Student: The target is a VRR-NUC domain-containing protein: MREAVVENKLRNATKQRGGIALKFTSPGLAGVPDRLIILPGEKYAFVEVKRPGGKTRPIQKIRHQQLRNLGCKVYILDHPDNITDILNEIQAV

The starting antibody Fv, numbered sequentially along each chain, is: VH: EVQLVQSGAEVKKPGESLKISCKGSGYGTTLSQVGWVRQMPGKGLEWMGLIDTSESKTEYSPSFQGQVTISADKSITTAYLQWSSLKASDTAMYYCARRSLSIERVFASWGQGTLVTVSS VL: DIVMTQTPLSSPVTLGQPASISCRSSQSLLDSSGADYLSWLQQRPGQPPRLLIYEVAWRASGVPDRFSGSGAGTDFTLKISRVEAEDVGVYYCMQSDGGRYTFGGGTKVEIK

Backbone model:
Amino acid sequence: MREAVVENKLRNATKQRGGIALKFTSPGLAGVPDRLIILPGEKYAFVEVKRPGGKTRPIQKIRHQQLRNLGCKVYILDHPDNITDILNEIQAV
Amino acid sequence: EVQLVQSGAEVKKPGESLKISCKGSGYGTTLSQVGWVRQMPGKGLEWMGLIDTSESKTEYSPSFQGQVTISADKSITTAYLQWSSLKASDTAMYYCARRSLSIERVFASWGQGTLVTVSS
Amino acid sequence: DIVMTQTPLSSPVTLGQPASISCRSSQSLLDSSGADYLSWLQQRPGQPPRLLIYEVAWRASGVPDRFSGSGAGTDFTLKISRVEAEDVGVYYCMQSDGGRYTFGGGTKVEIK
């Protein structure tokens, strides 16, 4: 399954919950997660989208840990079946 | 957060069959990757295997291949561990665990355990 | 399969003193991406296991900073800087290289 298919399913599921799945980029700072998910009630998290079996690159691990140290949630989405569980966790805060 | 609720303790005799369950609670949960761990009385943790319900794929530790069956029913968000013929050496605590959604290759949510006692 | 060897088997410690637990793998856990997939679990008496440390050195959410992990390749260490009563339990290293999972034999930490 291609990464773009997983990203589109994430965007659609986020929209169904009244949220937005923004592409997240930081020019000049490598390894940031692919998506910033925002749900109603100021519920947000970063999501790294990967194909099934894909591995997080070392620079991405550094960025994920930097974000976690600041109190942010960072999820790894490697299969569309995990989308519901991720969105439920974001909403449950 | 998905909670894992396991079926209750079992007292069985050698040769009997048994199927124990691990249910994910929470609306809409998929419970897509579930592992099973054995802990014999007074002993350490032993990895038994994993089911990926998304791919209907099961991977067993070599020590447990052919000894147990790991399965799942996605419609009720439940994973299972099953024996066709129990042995006294199967007496142990059995835990299920769900793969972390945040951290690669770790299990973050654990069931409470199911004690299985097999004695004559 | 990768064999994980823990020492010591038991670590009785005086309250407030440090504890150190060793884990050695039969082959390097460093994968092609340069990461060691080595974690530590804590199991308090009568409880299921709990993730303590992931990727050698990172504390899981809610884990106090008196816990630290270190190591690379085949040799890994978990340290508790000052043992508290709530730290009593058994600690396991776990490797997850190649999608296969194995545990060390466990180290019991207890107050003497």
């Amino acid at each position: 399954m291609r990464e773009a298919v997983v990203e589109n399913k994430l965007r659609n599921a986020t929209k169904q919950r009244g949220g937005i799945a923004l592409k997240f980029t930081s020019p000049g700072l490598a390894g940031v997660p692919d998506r910033l998910i925002i749900l109603p009630g100021e519920k947000y998290a970063f999501v790294e989208v990967k194909r099934p079996g894909g591995k997080t690159r070392p620079i991405q691990k550094i960025r994920h840990q930097q974000l976690r140290n600041l109190g942010c949630k960072v999820y790894i989405l490697d299969h569309p079946d995990n989308i519901t569980d991720i969105l439920n966790e974001i909403q449950a805060v | 957060e998905v909670q894992l609720v396991q079926s209750g303790a079992e007292v069985k005799k050698p040769g009997e069959s048994l199927k124990i369950s691990c249910k994910g609670s929470g609306y809409g949960t998929t419970l897509s990757q579930v592992g099973w761990v054995r802990q014999m009385p007074g002993k350490g943790l032993e990895w038994m295997g994993l089911i990926d319900t998304s791919e209907s794929k099961t991977e067993y530790s070599p020590s447990f291949q052919g000894q147990v069956t790991i399965s799942a029913d996605k419609s009720i968000t439940t994973a299972y561990l099953q024996w066709s013929s129990l042995k006294a050496s199967d007496t142990a605590m059995y835990y299920c665990a769900r793969r972390s959604l945040s951290i690669e290759r770790v299990f973050a949510s654990w069931g409470q355990g199911t004690l299985v006692t097999v004695s004559s | 399969d990768i064999v994980m060897t823990q020492t010591p088997l038991s670590s009785p410690v005086t309250l407030g003193q440090p504890a150190s637990i060793s884990c050695r793998s039969s082959q390097s856990l460093l994968d092609s991406s340069g990461a060691d997939y080595l974690s530590w679990l804590q199991q308090r008496p009568g409880q299921p296991p709990r993730l303590l440390i992931y990727e050698v050195a990172w504390r899981a959410s809610g884990v106090p900073d008196r816990f630290s992990g270190s190591g690379a390749g085949t040799d890994f260490t978990l340290k508790i800087s000052r043992v508290e009563a709530e730290d009593v339990g058994v600690y396991y290293c776990m490797q997850s290289d190649g999608g296969r999972y194995t545990f060390g034999g466990g180290t019991k930490v207890e107050i003497k």

What is the site like?

Tutor: All structures and outcomes here are computed predictions, untested by experiment. The heavy chain covers an acidic target helix bearing Asp81 and Asp85, and its CDR-H3 pairs with the target strand at Ile76. The light chain meets target Lys55, Lys61 and Gln65.

Student: The first trial swaps heavy serine 102 to glycine and light tyrosine 37 to aspartate. What happens?

Tutor: The serine hydrogen-bonds to target Arg68 and Val74, the tyrosine to target Lys61. The variant underperforms badly in silico, with no reliable pose. A looser loop or a lost bond could be responsible.

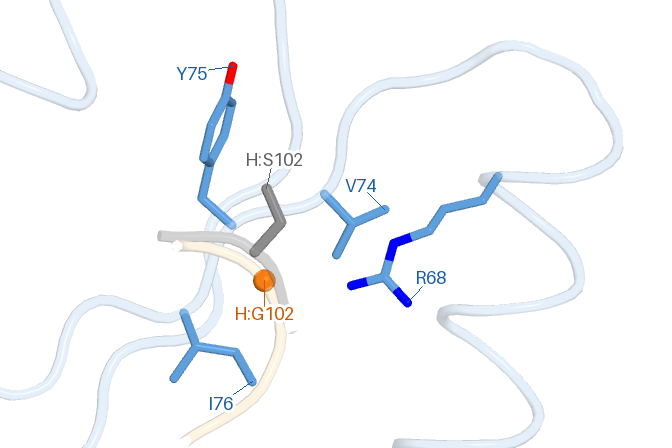
Heavy serine 102 (gray) to glycine (orange), with target Arg68, Val74 and Tyr75 (blue). Throughout, dashed lines are the polar contacts of just the one model drawn; the discussion ignores those that don't recur across predictions.

Student: And heavy glutamate 55 to arginine with heavy leucine 101 to tyrosine?

Tutor: The glutamate grazes target His79. The leucine nestles among target Tyr75, Asn82, Asp85 and Ile86, pairing backbones with Ile76. The modelled interface deteriorates. Arginine contacts target His79 and Asp81, and tyrosine bonds to Asp85 but leaves Tyr75. The pose shifts and CDR-H1 loses contacts, which may outweigh the gains.

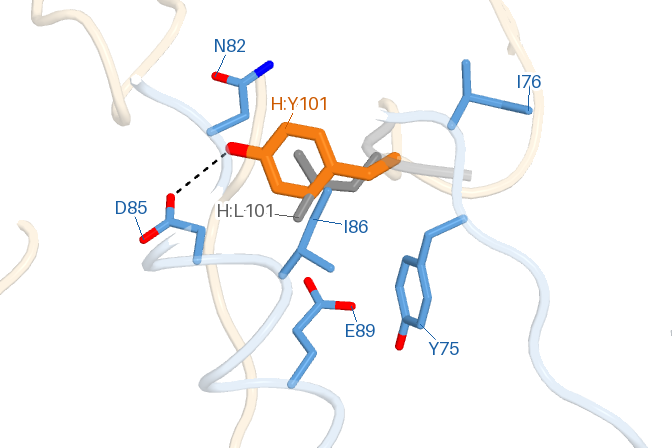
Heavy leucine 101 to tyrosine, with target Tyr75, Asp85 and Ile86.

Student: Heavy glycine 28 to glutamate, plus heavy leucine 101 to proline?

Tutor: The glycine skims target Thr84, Asp85 and Asn88; the leucine pairs with the strand. These swaps are predicted to be very harmful, and no clear pose emerges. Proline lacks the amide hydrogen used in strand pairing, and glutamate approaches an acidic helix, so both are suspects.

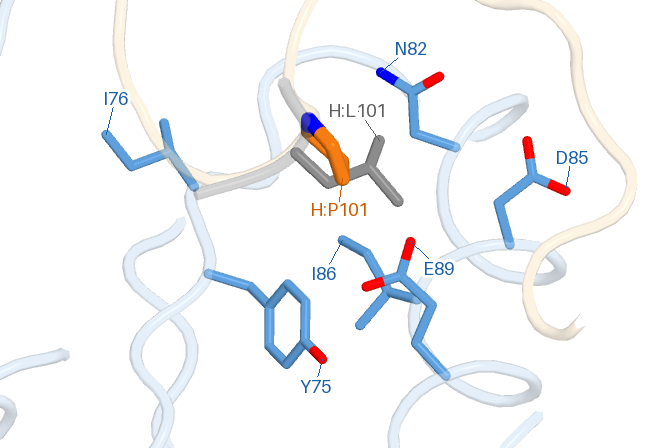
Heavy leucine 101 to proline, overlaid on the earlier pose, with target Tyr75 and Ile76.

Student: What about heavy glutamate 104 to proline alone?

Tutor: That glutamate hydrogen-bonds to target Thr56 and forms a salt bridge with Lys61. The modelled interaction gets far weaker, leaving the pose uncertain. Proline removes the carboxylate and may also distort CDR-H3.

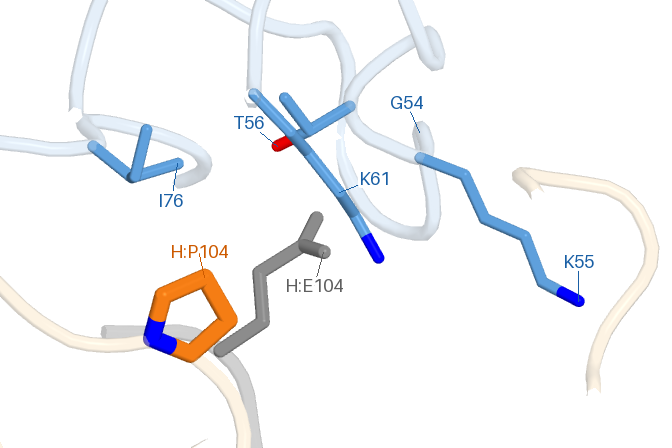
Heavy glutamate 104 to proline, with target Thr56 and Lys61.

Student: Heavy glutamine 33 to lysine?

Tutor: This CDR-H1 glutamine has no lasting target contact. Lysine outperforms it in silico, so this variant becomes the incumbent. It just reaches target Asp78, while contacts elsewhere are both gained and lost. Positive charge probably suits this acidic neighbourhood.

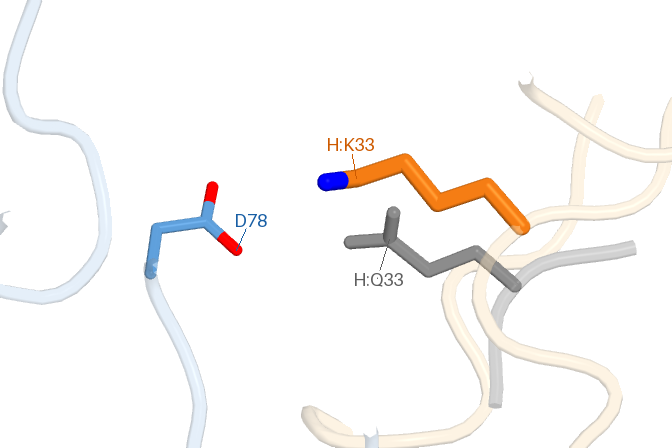
Heavy glutamine 33 to lysine, with target Asp78.

Student: Heavy threonine 29 to lysine and heavy threonine 30 to lysine?

Tutor: Both backbones bond to target Asp85, and heavy Thr30 rests against target Asp81. The result is inferior by the score. The backbone bonds survive, but heavy Lys30 leans on target Asp85 instead of Asp81. Neither lysine forms a salt bridge, suggesting that charge needs suitable placement.

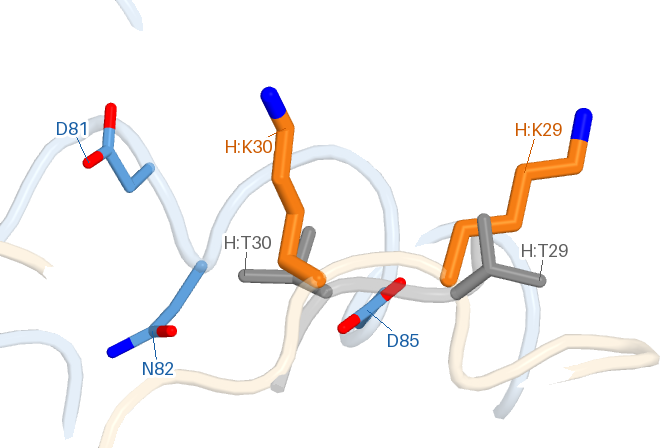
Heavy threonines 29 and 30 to lysine, with target Asp81 and Asp85.

Student: Heavy leucine 101 to tryptophan with heavy glutamate 104 to histidine?

Tutor: The leucine lies between the target's strand and helix; the glutamate touches target Thr56, Lys61 and Ile76. The modelled interface deteriorates sharply, with no dependable pose. Excess bulk, lost charge or both could explain it.

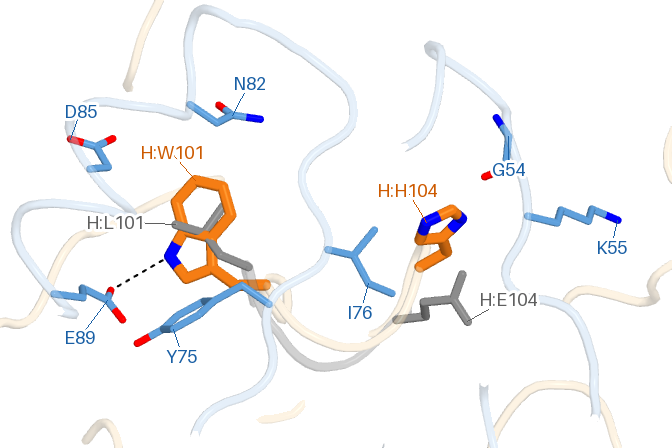
Heavy leucine 101 to tryptophan and glutamate 104 to histidine, with target Lys55, Tyr75 and Ile76.

Student: How does heavy serine 102 to tryptophan fare?

Tutor: The serine now sits against target Tyr75, its backbone bonded to Arg68. Tryptophan is predicted to be very harmful. The complex cannot be placed reliably, perhaps because the ring crowds the strand.

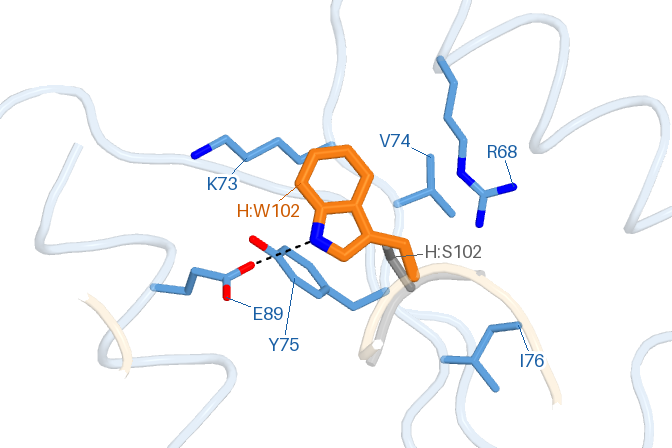
Heavy serine 102 to tryptophan, with target Arg68 and Tyr75.

Student: Light serine 33 to aspartate?

Tutor: This CDR-L1 serine brushes target Thr56, Pro58 and Lys61. The modelled interaction gets stronger, and the swap is kept. Aspartate lies against target Lys61, while light Asp31 regains a salt bridge to target Lys55 and light Ser32 bonds to that lysine too. Negative charge likely settles the loop on this basic patch.

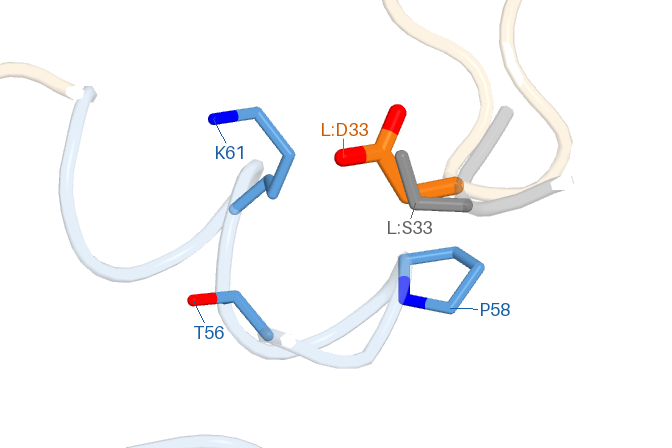
Light serine 33 to aspartate, with target Thr56, Pro58 and Lys61.

Student: Then light aspartate 33 to glutamate?

Tutor: Replacing the aspartate beside target Lys61 underperforms in silico. Glutamate contacts target Pro58 instead, and both neighbouring links to Lys55 vanish. With charge unchanged, extra length is the likely problem.

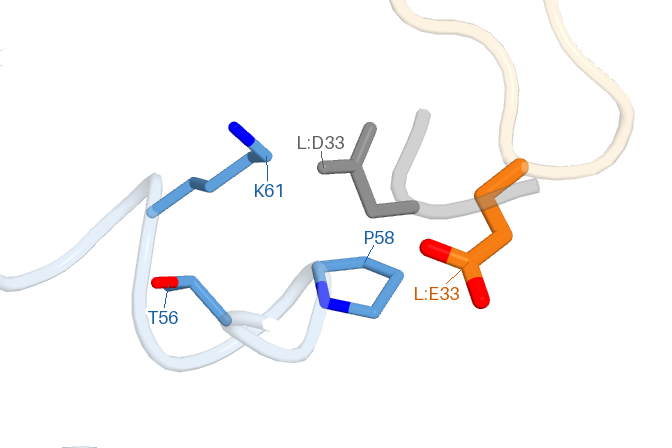
Light aspartate 33 to glutamate, with target Pro58 and Lys61.

Student: Light aspartate 97 to valine with light glycine 98 to asparagine?

Tutor: Neither CDR-L3 residue steadily touches the target. The modelled interface improves, and both swaps join the incumbent. The new residues make no steady contact either, though heavy Ser32 recovers a hydrogen bond to target Asn82. The effect may be indirect, and neither swap can be credited alone.

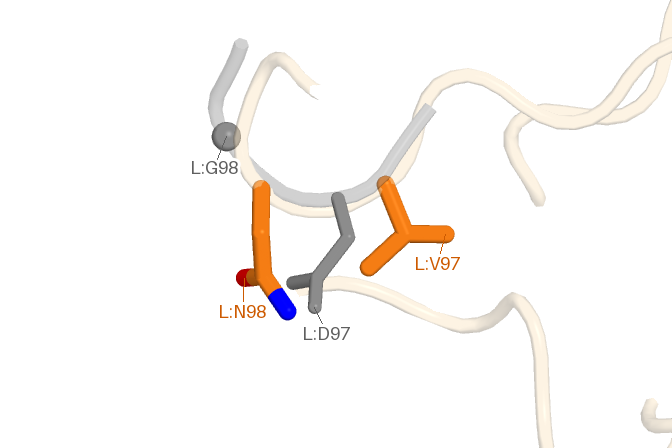
Light aspartate 97 to valine and glycine 98 to asparagine, with no target residue close enough to draw.

Student: Heavy glycine 28 to phenylalanine with heavy serine 102 to tryptophan?

Tutor: The glycine grazes target Thr84 and Asp85; the serine meets Arg68 and Tyr75. By the score, the variant is far inferior. Yet phenylalanine contacts target Asp85, tryptophan reaches Lys73, and heavy Tyr27 gains packing, while heavy Ile103 leaves target Arg68. Tryptophan's earlier result makes it the likelier culprit.

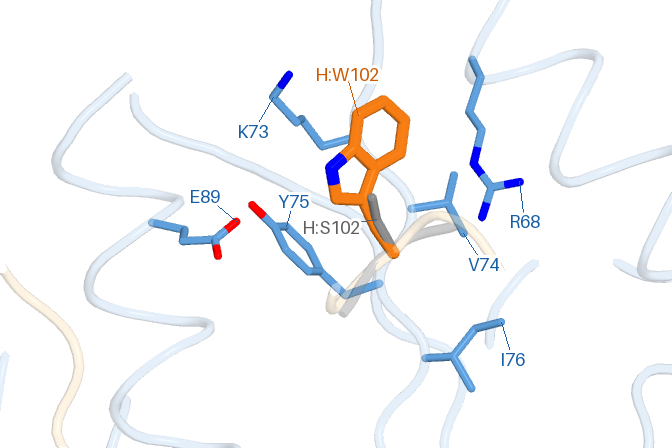
Heavy serine 102 to tryptophan, with target Arg68, Lys73 and Tyr75.

Student: Light valine 97 to leucine?

Tutor: The valine has no regular target partner. The swap is predicted to be harmless, but brings no gain, so valine stays. Leucine finds no partner either, probably explaining the tie.

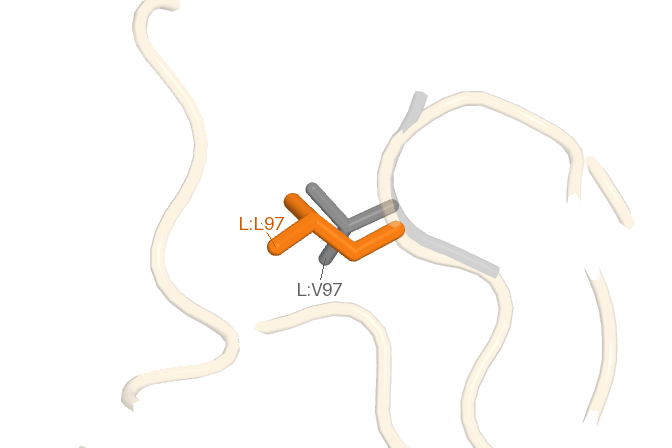
Light valine 97 to leucine, with no target residue close enough to draw.

Student: Heavy serine 102 to aspartate?

Tutor: Again the serine starts against target Arg68 and Tyr75. The modelled interaction gets much weaker. Aspartate keeps both contacts and adds a salt bridge to target Lys73, so contacts do not explain this. Partly burying a charge might be costly.

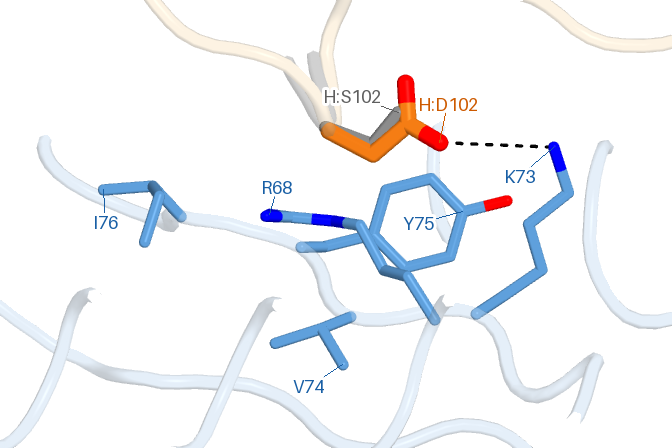
Heavy serine 102 to aspartate, with target Arg68, Lys73 and Tyr75.

Student: Heavy tyrosine 27 to glutamine?

Tutor: The tyrosine's backbone bonds to target Asn88. The two designs are about level in silico, and the incumbent stands. Glutamine keeps that bond, suggesting the ring matters little.

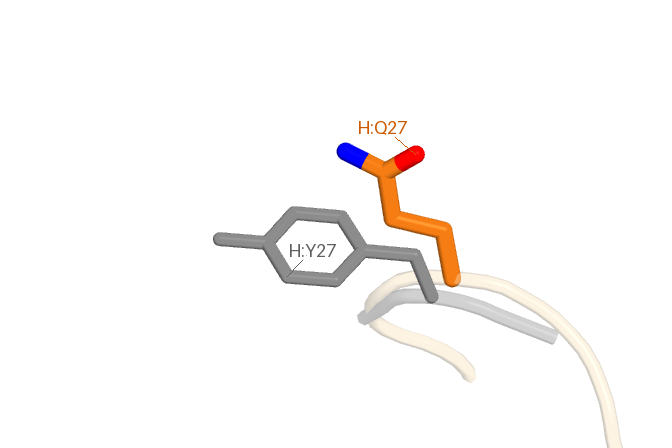
Heavy tyrosine 27 to glutamine, with no target residue close enough to draw.

Student: Light tyrosine 54 to glutamine?

Tutor: This framework tyrosine lies against target Gln65 and hydrogen-bonds to it. The modelled interface deteriorates severely, and no trustworthy pose remains. Glutamine can hydrogen-bond too, but presumably lacks the ring's reach and flat surface.

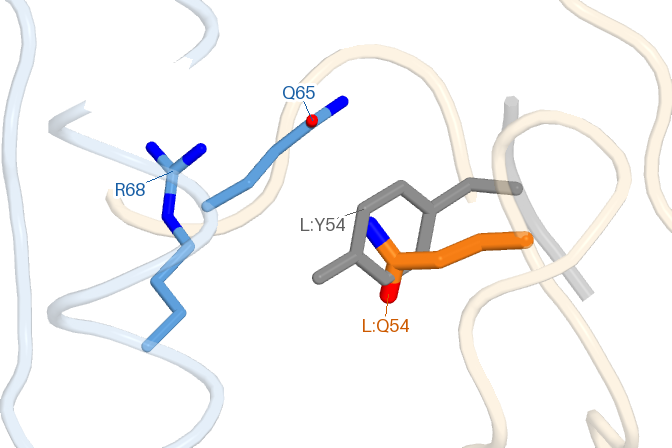
Light tyrosine 54 to glutamine, with target Gln65 and Arg68.

Student: Heavy threonine 29 to serine?

Tutor: In the incumbent, this threonine only skims target Asp85. The swap is predicted to be neutral and is not kept. Serine hydrogen-bonds to that aspartate, perhaps merely replacing a bond to water.

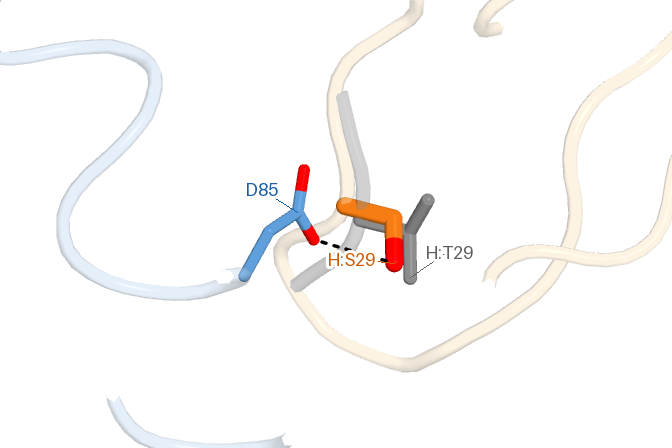
Heavy threonine 29 to serine, with target Asp85.

Student: Heavy glutamate 104 to aspartate?

Tutor: The glutamate engages target Thr56, Lys61 and Ile76. Aspartate underperforms in silico. It hardly reaches Lys61, and heavy Ile103 loses contact with target Arg68. The side chain appears too short.

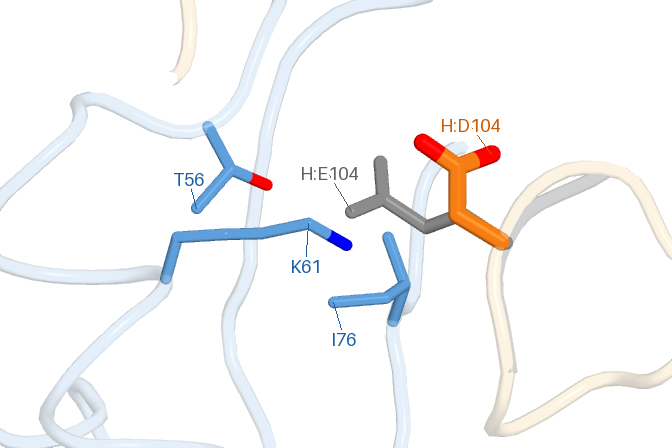
Heavy glutamate 104 to aspartate, with target Thr56, Lys61 and Ile76.

Student: Which design is best overall?

Tutor: The one carrying heavy Lys33 and light Asp33, Val97 and Asn98, which far outperforms the start in silico: VH: EVQLVQSGAEVKKPGESLKISCKGSGYGTTLSKVGWVRQMPGKGLEWMGLIDTSESKTEYSPSFQGQVTISADKSITTAYLQWSSLKASDTAMYYCARRSLSIERVFASWGQGTLVTVSS VL: DIVMTQTPLSSPVTLGQPASISCRSSQSLLDSDGADYLSWLQQRPGQPPRLLIYEVAWRASGVPDRFSGSGAGTDFTLKISRVEAEDVGVYYCMQSVNGRYTFGGGTKVEIK

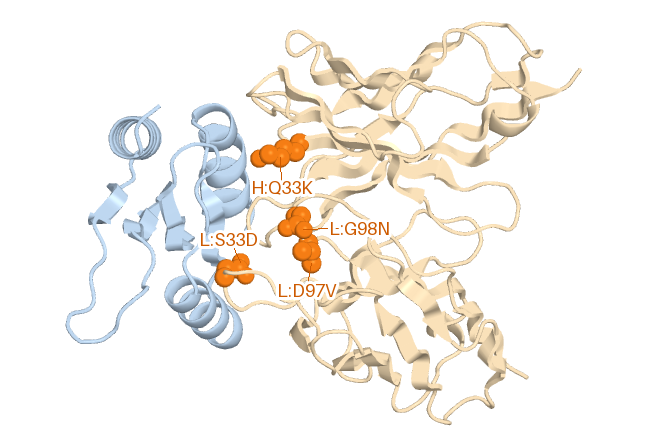
The final complex, target pale blue and binder pale orange, with side chains that differ from the start as orange spheres.

Student: So what does this target want from a binder?

Tutor: The predictions favor a closely fitted CDR-H3: heavy Leu101 between strand and helix, small, uncharged heavy Ser102 beside target Tyr75, and heavy Glu104, long enough to reach target Thr56 and Lys61. They also favor aromatic light Tyr54 against target Gln65.

Around that core, they favor well-placed complementary charges: heavy Lys33, which forms a salt bridge with target Asp78 in the final model, and short, acidic light Asp33 by the target's lysines. Heavy 27 and 29 and light 97 tolerate some change. Avoid bulk or negative charge at heavy 102, proline or a shorter acid at heavy 104, and paired lysines at heavy 29 and 30. Proline or large rings at heavy 101 also look unfavorable, though they appear only alongside other swaps.